# Reading a minibinder's interface with YraA, one substitution at a time

The target is the putative cysteine protease YraA.

Target sequence: MKKVLFLTGDFTEDYETMVPFQMLEMVGYTVHTVCPDKKKGDIVKTAIHDFEGDQTYTEKPGHNFALNYSFADVNVEDYDGLVIAGGRAPEYLRLNKKVLEIVQHFFTTNKPVAAICHGIQILTAAGVVKGRKLTAYPAVGPEVTLAGGEFQSIPVDGAFVDGNLVTSPAWPAHPSFIREFLKVMGAKIQL

Starting minibinder sequence: MSDRYAKIHPALVTLDDGRRVLMFLPRDRYGYWSPYAASEDSFPSDEAMQETFRELRELARRLN

Co-folded model of the target and the binder:
């Protein structure tokens, strides 16, 4: 059975947490949702970020999301894949040394990583995007470039694959984002 | 019927252990996402699963 580590934090994007989490569990993966300094059963407060038709995004309270695993119990070697949602949580998570070490492990071992929206801010902070091609929420593009990555401007509903790394701009991309992550995880997809 | 959906995204997923899951990710007319999945063993036959997948693909072709 495949195991996926899912990094979360307060004010992560509601759809980008709920939808990928549910889809990955529904295909039969074990998905451990974690947040630094939180335990199994603790709540993450999500945020709704709407941006369609606007220059940037708004923020409203989202659903409470109960963690199913304690961050302190994570052993990165047990996981086959990593998922990072967006929203505001990455601005905080990228400051955490253990979070950065987790990300670095997946890139050093070339294991599947899916990151969406502002979740790419954790990848840039971890120093793993040099020479990589990836997308993100458009406003994160300059940060990708400054960190040595090749930012890919793609449609908001698209996904970009670079070896082990699957990236997408935002939650409209969930269909392609998840399908491409499943492929990198070893599944076959018929459309 | 299916007129409540703005877009749908069916996929037949074959996991690396050979298990199959039919996934269906609609976005309704109000912008809400509702993931659905059915494992192959929830269908009475492979033919029934393939027919459902075909119907969803036809709907996706019309909507998307």
């Amino acid at each position: 059975m495949k195991k996926v580590l899912f990094l979360t934090g307060d004010f992560t994007e509601d759809y980008e947490t709920m939808v990928p989490f549910q889809m990955l569990e529904m295909v039969g993966y074990t998905v451990h949702t974690v947040c630094p300094d939180k335990k199994k059963g603790d709540i993450v407060k999500t945020a709704i970020h709407d941006f369609e038709g606007d220059q940037t995004y708004t923020e409203k309270p989202g659903h409470n999301f109960a963690l199913n695993y304690s961050f302190a119990d994570v052993n990165v070697e047990d996981y086959d894949g990593l998922v990072i949602a967006g929203g505001r949580a990455p601005e905080y998570l990228r400051l955490n040394k253990k979070v950065l070490e987790i990300v670095q492990h997946f890139f050093t071992t070339n294991k599947p990583v899916a990151a969406i929206c502002h979740g790419i801010q954790i990848l840039t902070a971890a120093g793993v995007v040099k020479g990589r091609k990836l997308t993100a929420y458009p406003a994160v593009g300059p940060e990708v470039t400054l960190a040595g990555g090749e930012f890919q401007s793609i449609p908001v509903d698209g996904a970009f694959v670079d070896g082990n790394l699957v990236t997408s701009p935002a939650w409209p991309a969930h269909p392609s984002f998840i399908r491409e992550f499943l492929k990198v995880m070893g599944a076959k997809i018929q459309l | 019927m299916s007129d409540r959906y703005a877009k749908i995204h069916p996929a037949l997923v074959t996991l690396d252990d050979g298990r199959r899951v039919l996934m269906f990710l609609p976005r309704d007319r109000y912008g809400y996402w509702s993931p659905y999945a059915a494992s192959e063993d929830s269908f009475p036959s492979d033919e029934a699963m393939q027919e459902t997948f075909r119907e969803l693909r036809e709907l996706a072709r019309r909507l998307n």

All structures and changes in binding described here come from computational prediction, not from measurement.

## 1. Mutant M23R

M23R puts arginine in place of the binder's Met23, which lies on its second strand and rests against the target's Met23, Val27 and Leu182. The mutant is predicted to bind far worse, and the starting sequence remains the working design.

No reliable bound arrangement emerges, so new contacts cannot be assigned. All three original partners are nonpolar, and burying a charge among them probably costs too much in lost hydration.

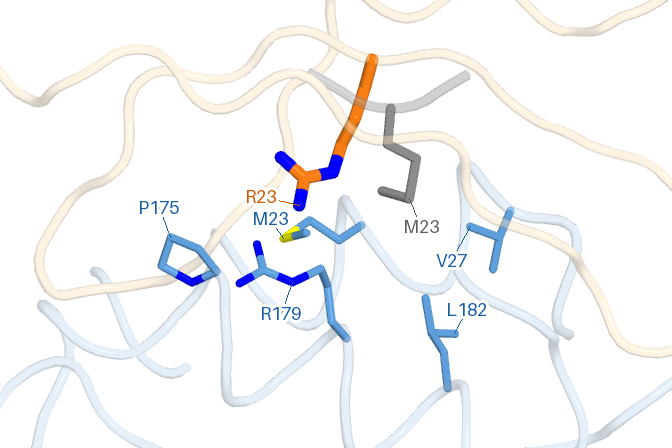
M23R overlaid on the earlier design's pose, with the old side chain in gray, the new one in orange and the target's Met23, Val27, Pro175, Arg179 and Leu182 in blue. Throughout, dashed lines are the polar contacts of just the one model drawn; the description keeps to bonds found in a majority of the models.

## 2. Mutant W33Y

On the binder's third strand, Trp33 lies against the target's Tyr15 and Pro175. W33Y gives it a smaller aromatic ring. The substitution is predicted to be harmless but no real gain, so tryptophan stays.

Tyr33 keeps both partners, and its backbone forms a hydrogen bond to the target's Tyr15. Either ring seems to offer enough flat surface for this patch.

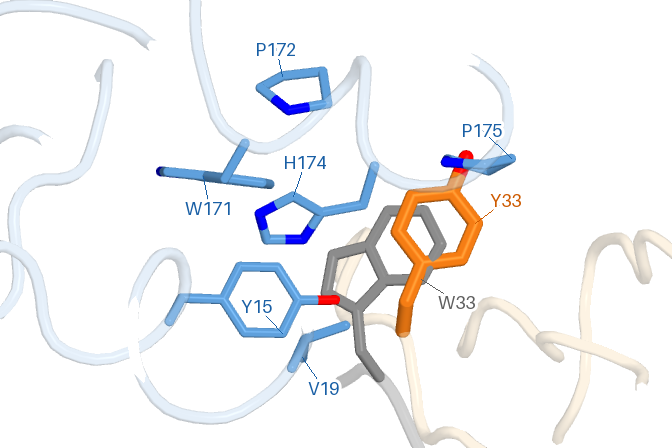
W33Y beside the target's Tyr15, Val19, Trp171 and Pro175.

## 3. Mutant L15Y

L15Y replaces the binder's Leu15, a first-strand residue in contact with the target's Val27 and Tyr29. The predicted effect is strongly negative, and leucine is retained.

The complex cannot be modelled with confidence. A plausible explanation is that a site suited to a compact aliphatic group has no room for a long, rigid ring ending in a hydroxyl.

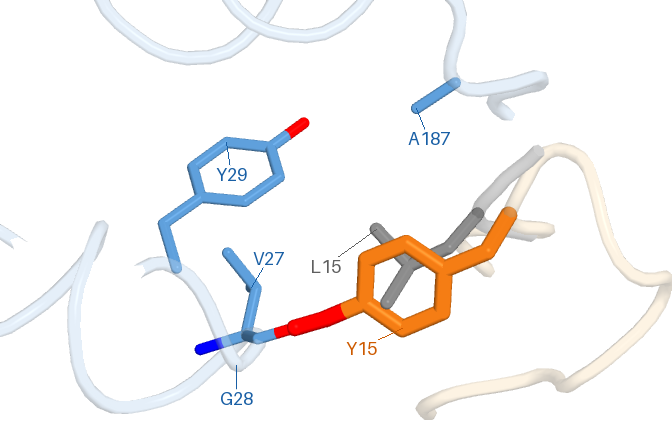
L15Y with the target's Val27, Gly28, Tyr29 and Ala187.

## 4. Mutant P26A

The binder's Pro26, on the second strand, has no persistent contact with the target. P26A changes it to alanine. The modelled interaction gets stronger, and this mutant becomes the working design.

Ala26 has no lasting partner on the target either, so direct contact does not explain the gain. Proline restricts backbone angles and lacks an amide hydrogen, which often makes it awkward in a strand. Removing it may help position the flanking binder residues, Leu25 and Arg27, both of which reach the target.

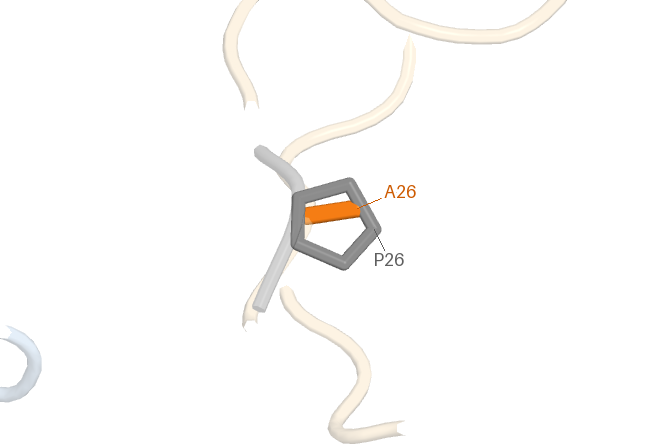
P26A, with no target residue close enough to be drawn.

## 5. Mutant G31V

G31V adds a branched side chain at Gly31, a residue of the binder's third strand that does not consistently touch the target. This is predicted to be very harmful, and glycine is kept.

The mutant has no dependable placement on the target. Since no direct contact was at stake, the cause may lie in the binder's fold: glycine permits backbone angles and close approaches that valine cannot manage.

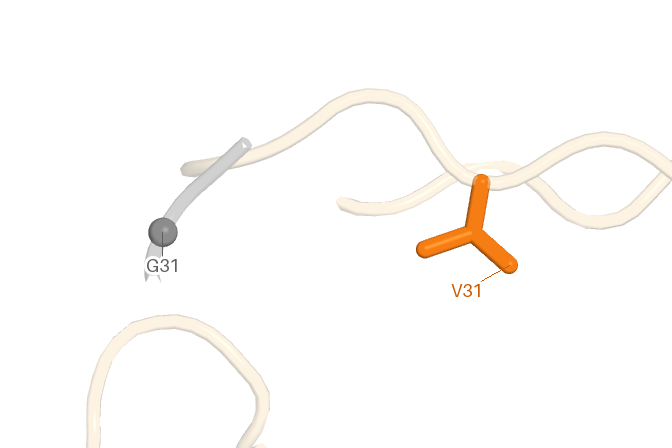
G31V superimposed on the earlier design's pose, with no target residue within drawing range.

## 6. Mutant F53Y

Phe53, in the binder's helix, leans on Gln190 and Leu191 at the end of the target chain. F53Y adds a hydroxyl to its ring. The mutant is predicted to bind worse and is set aside.

Tyr53 keeps both contacts and also hydrogen-bonds to the backbone of those residues, so the loss is not obvious from the contacts. A new hydrogen bond must repay the cost of taking its partners away from water, and this one may not.

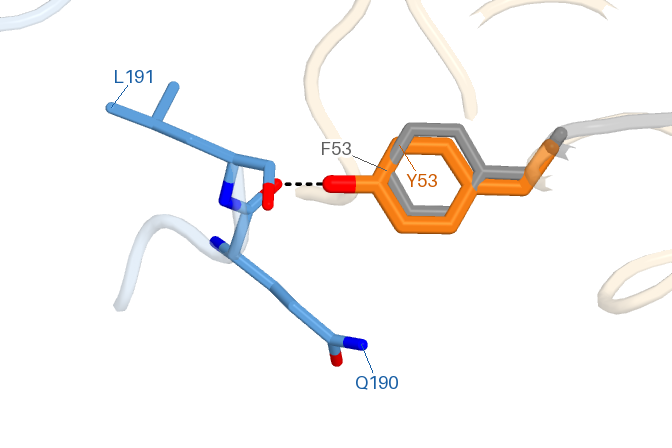
F53Y next to the target's Gln190 and Leu191.

## 7. Mutant D46E

D46E lengthens Asp46, a residue of the binder's helix with no sustained target contact, by one methylene group. The predicted effect is positive, and the working design now carries both P26A and D46E.

Glu46 also stays clear of the target, and the charge is unchanged. Glutamate generally suits a helix better than aspartate does, so the benefit may come from steadying the helix that presents the binder's Phe53 and Arg57.

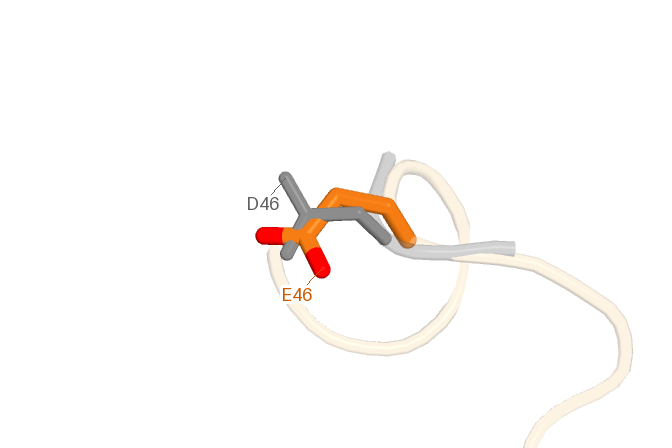
D46E, with no target residue near enough to appear.

## 8. Mutant Y36R

The binder's Tyr36, on the third strand, only grazes the target's Met26. Y36R exchanges it for a flexible, positively charged side chain. The modelled interaction gets weaker, so tyrosine stays.

Arg36 has similarly slight contact with Met26. The binder's Pro35 now reaches that methionine, while its Trp33 loses a backbone hydrogen bond to the target's Tyr15 that is present in the working design. These changes suggest that the strand shifts when the tyrosine is removed.

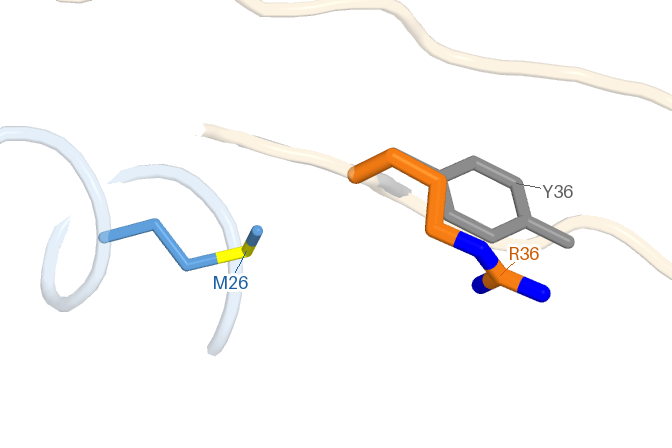
Y36R near the target's Met26.

## 9. Mutant Y36E

Y36E places a negative charge at the same site, where the binder's Tyr36 brushes the target's Met26. It is predicted to be harmful and is not adopted.

Glu36 makes only marginal contact, and the surrounding changes repeat: the binder's Pro35 gains the target's Met26, and its Trp33 loses the hydrogen bond to the target's Tyr15. With opposite charges giving the same pattern, loss of the tyrosine is a likelier cause than the sign of the charge.

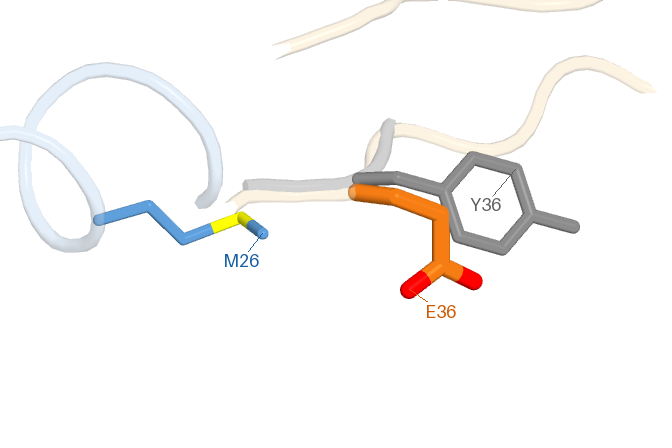
Y36E alongside the target's Met26.

## 10. Mutant A37L

Ala37, on the binder's third strand, sits against the target's Met26. A37L enlarges it while keeping it nonpolar. The modelled interaction gets much weaker, and alanine is retained.

Leu37 touches the target's Met23 as well as Met26, but other contacts disappear. The binder's Met23 leaves the target's Val27, its Leu25 leaves the target's Met23, and its Pro35 leaves the target's Gln22. The extra bulk appears to act as a wedge, gaining a local contact while lifting its neighbours away.

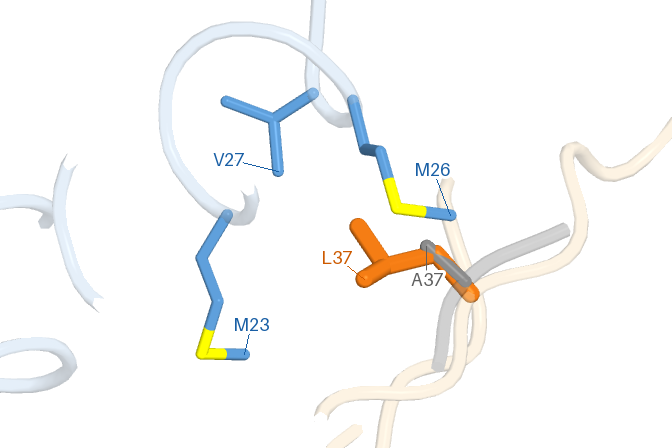
A37L with the target's Met23, Met26 and Val27.

## 11. Mutant M23Q

In the working design, the binder's Met23 contacts the target's Met23 and Val27. M23Q substitutes an uncharged polar side chain of similar length. The predicted effect is sharply negative, and methionine stays.

Of those partners, Gln23 keeps only the target's Met23. The binder's Tyr32 gains contacts with the target's Tyr15 and Trp171 and a hydrogen bond to its Asp50. Meanwhile, the binder's Leu25 and Trp33 part from the target's Val19 and Tyr15, respectively, and the salt bridge from binder Arg27 to target Glu52 breaks. Taken with M23R, this suggests that the site rejects polar groups even without a charge.

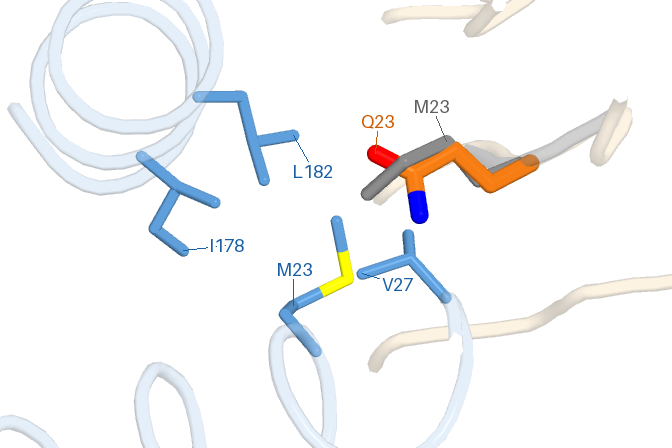
M23Q among the target's Met23, Val27, Ile178 and Leu182.

## 12. Mutant V13L

V13L adds a carbon to Val13, which projects from the binder's first strand toward the target's Leu182 and Ile189. The mutant is predicted to bind much worse and is discarded.

Leu13 keeps both partners and also reaches the target's Val27, so no missing contact accounts for the result. Valine, branched close to the backbone, favors strands, and its neighbours Leu12 and Thr14 form backbone hydrogen bonds with the target's Gln190 and Lys188. Leucine may crowd or strain this close pairing.

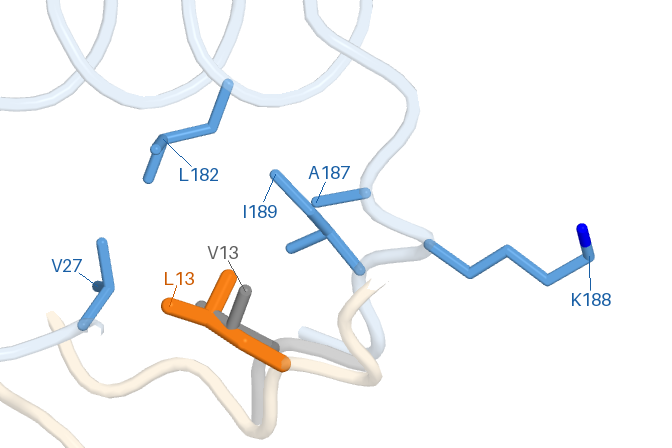
V13L facing the target's Val27, Leu182 and Ile189.

## 13. Mutant L25R

The binder's Leu25, on the second strand, nestles among the target's Val19, Met23, His174 and Pro175. L25R introduces a long, charged side chain there. It is predicted to be severely harmful, leaving the working design unchanged.

Modelling yields no trustworthy complex. Leucine probably fills a largely nonpolar hollow, where arginine would fit poorly and find no acidic partner among these residues.

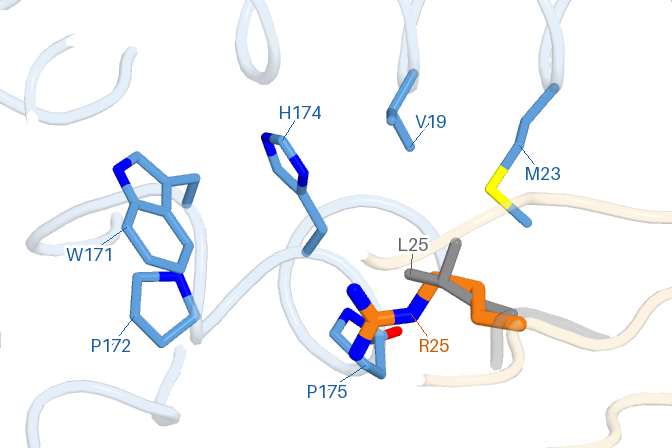
L25R laid over the earlier design's pose, with the target's Val19, Met23, His174 and Pro175.

## 14. Mutant L25V

L25V shortens the same binder leucine, which touches the target's Val19, Met23, His174 and Pro175. The modelled interaction gets weaker, so leucine is kept.

Val25 holds on to the target's Met23 and Pro175 but no longer reaches Val19 or His174. A new contact between binder Pro35 and target Met26 does not compensate. The penalty is milder than with arginine, consistent with a hollow that needs nonpolar chemistry first and sufficient reach second.

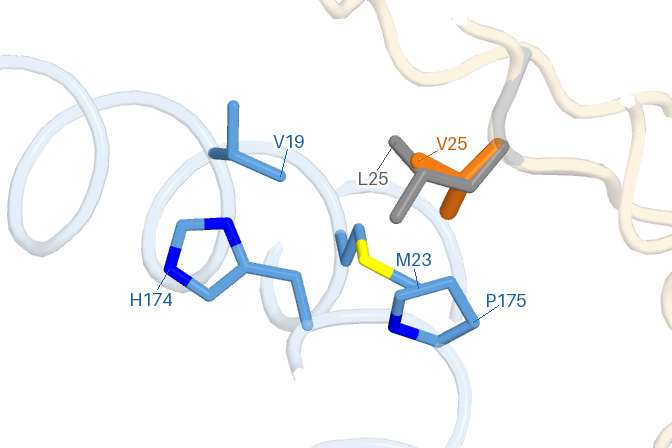
L25V surrounded by the target's Val19, Met23, His174 and Pro175.

## 15. Mutant M23I

M23I puts a branched hydrocarbon where the binder's Met23 meets the target's Met23 and Val27. Predicted binding is essentially unchanged, and the working design keeps methionine.

Ile23 contacts only the target's Met23. The binder's Leu25 also loses the target's Val19, and its Pro35 loses the target's Met23. Isoleucine and glutamine thus keep the same direct partner yet fare very differently, which suggests that nonpolar character matters more here than exact shape.

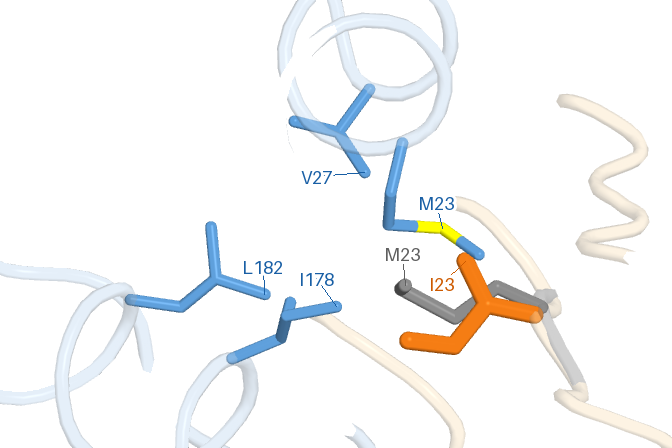
M23I with the target's Met23, Val27, Ile178 and Leu182.

## 16. Mutant Y36W

Y36W installs a larger aromatic group in place of the binder's Tyr36, which lightly touches the target's Met26. The predicted effect is negative, and tyrosine remains.

Trp36 has no lasting target contact. The binder's Arg27 gains the target's Trp171, while its Val21 loses the target's Val27. An aromatic ring alone is evidently insufficient. All three replacements disturb contacts elsewhere, so tyrosine may serve mainly to support the binder's own shape.

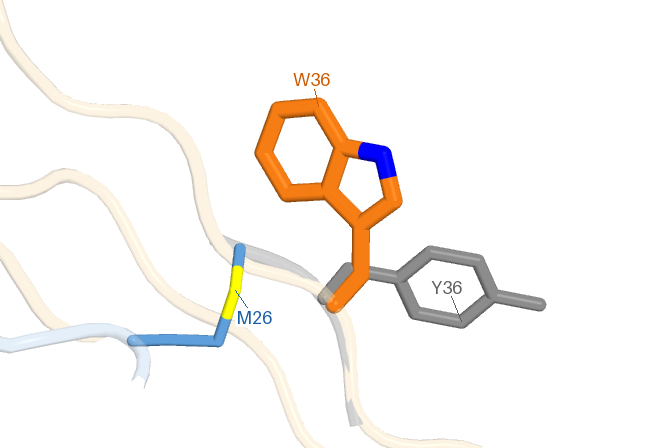
Y36W in the vicinity of the target's Met26.

## 17. Mutant A37Y

A37Y replaces the methyl group of the binder's Ala37, which meets the target's Met26, with an aromatic side chain. This mutant is predicted to bind far worse and is not carried forward.

Tyr37 still touches Met26, but the binder's Val21 loses the target's Val27, and its Trp33 loses the backbone hydrogen bond to the target's Tyr15. As with leucine, a large group probably keeps the binder's sheet from settling against the target helix.

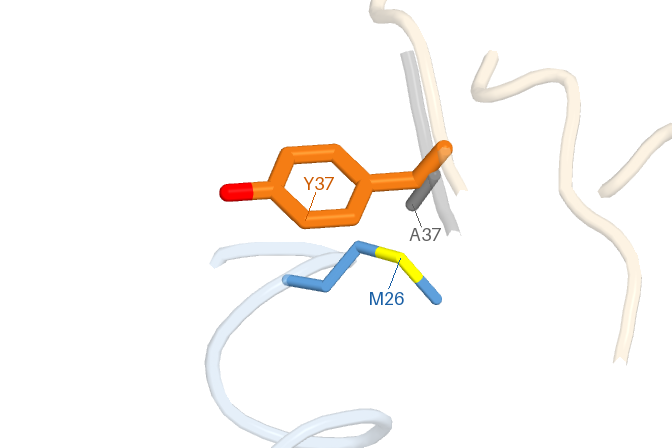
A37Y against the target's Met26.

## 18. Mutant D16Y

Asp16, in the loop after the binder's first strand, forms a salt bridge with the target's Lys2. D16Y swaps the acid for a neutral ring. The substitution is predicted to be harmful, so aspartate stays.

Tyr16 lies against the target's Met1 and Lys2 and hydrogen-bonds to their backbone, but the salt bridge is gone. These contacts at the tip of the chain seem to be worth less than the charge pair they replace.

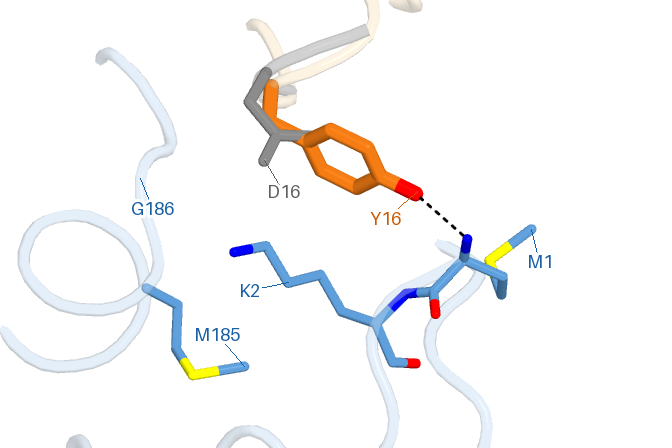
D16Y near the target's Met1, Lys2, Met185 and Gly186.

## What YraA asks of a binder

The best design overall carries P26A and D46E. It is predicted to bind far better than the starting minibinder, and its interface is modelled with confidence.

Final sequence: MSDRYAKIHPALVTLDDGRRVLMFLARDRYGYWSPYAASEDSFPSEEAMQETFRELRELARRLN

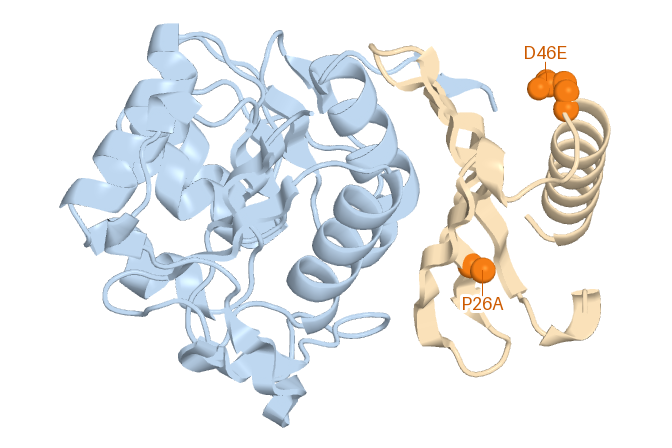
The final complex, with the target in pale blue, the binder in pale orange and the side chains that differ from the start as orange spheres.

The predictions favor a closely fitted nonpolar surface laid over the target's helices. Binder position 23 needs a hydrophobic side chain, methionine or isoleucine, facing the target's Met23. Position 25 does best with leucine, which spans the target's Val19, Met23, His174 and Pro175. Val13 suits the target's Leu182 and Ile189, and Leu15 suits its Val27 and Tyr29. Position 37 should stay small against the target's Met26, while position 33 accepts tryptophan or tyrosine against the target's Tyr15 and Pro175.

Around this core, the modelled binder pairs the backbone of Leu12 and Thr14 with the target's last strand and forms salt bridges from Asp16 to target Lys2 and from Arg27 to target Glu52. Of these, only Asp16 is tested directly, and the acid is preferred. Phenylalanine is favored over tyrosine at binder position 53, beside the target's Gln190 and Leu191.

Residues with little or no target contact also count, probably through the binder's fold: the predictions favor Ala26 and Glu46, along with the original Gly31 and Tyr36. They argue against polar or charged groups in the core, against extra bulk at positions 13, 15 and 37, and against assuming that an added contact or hydrogen bond makes a better binder.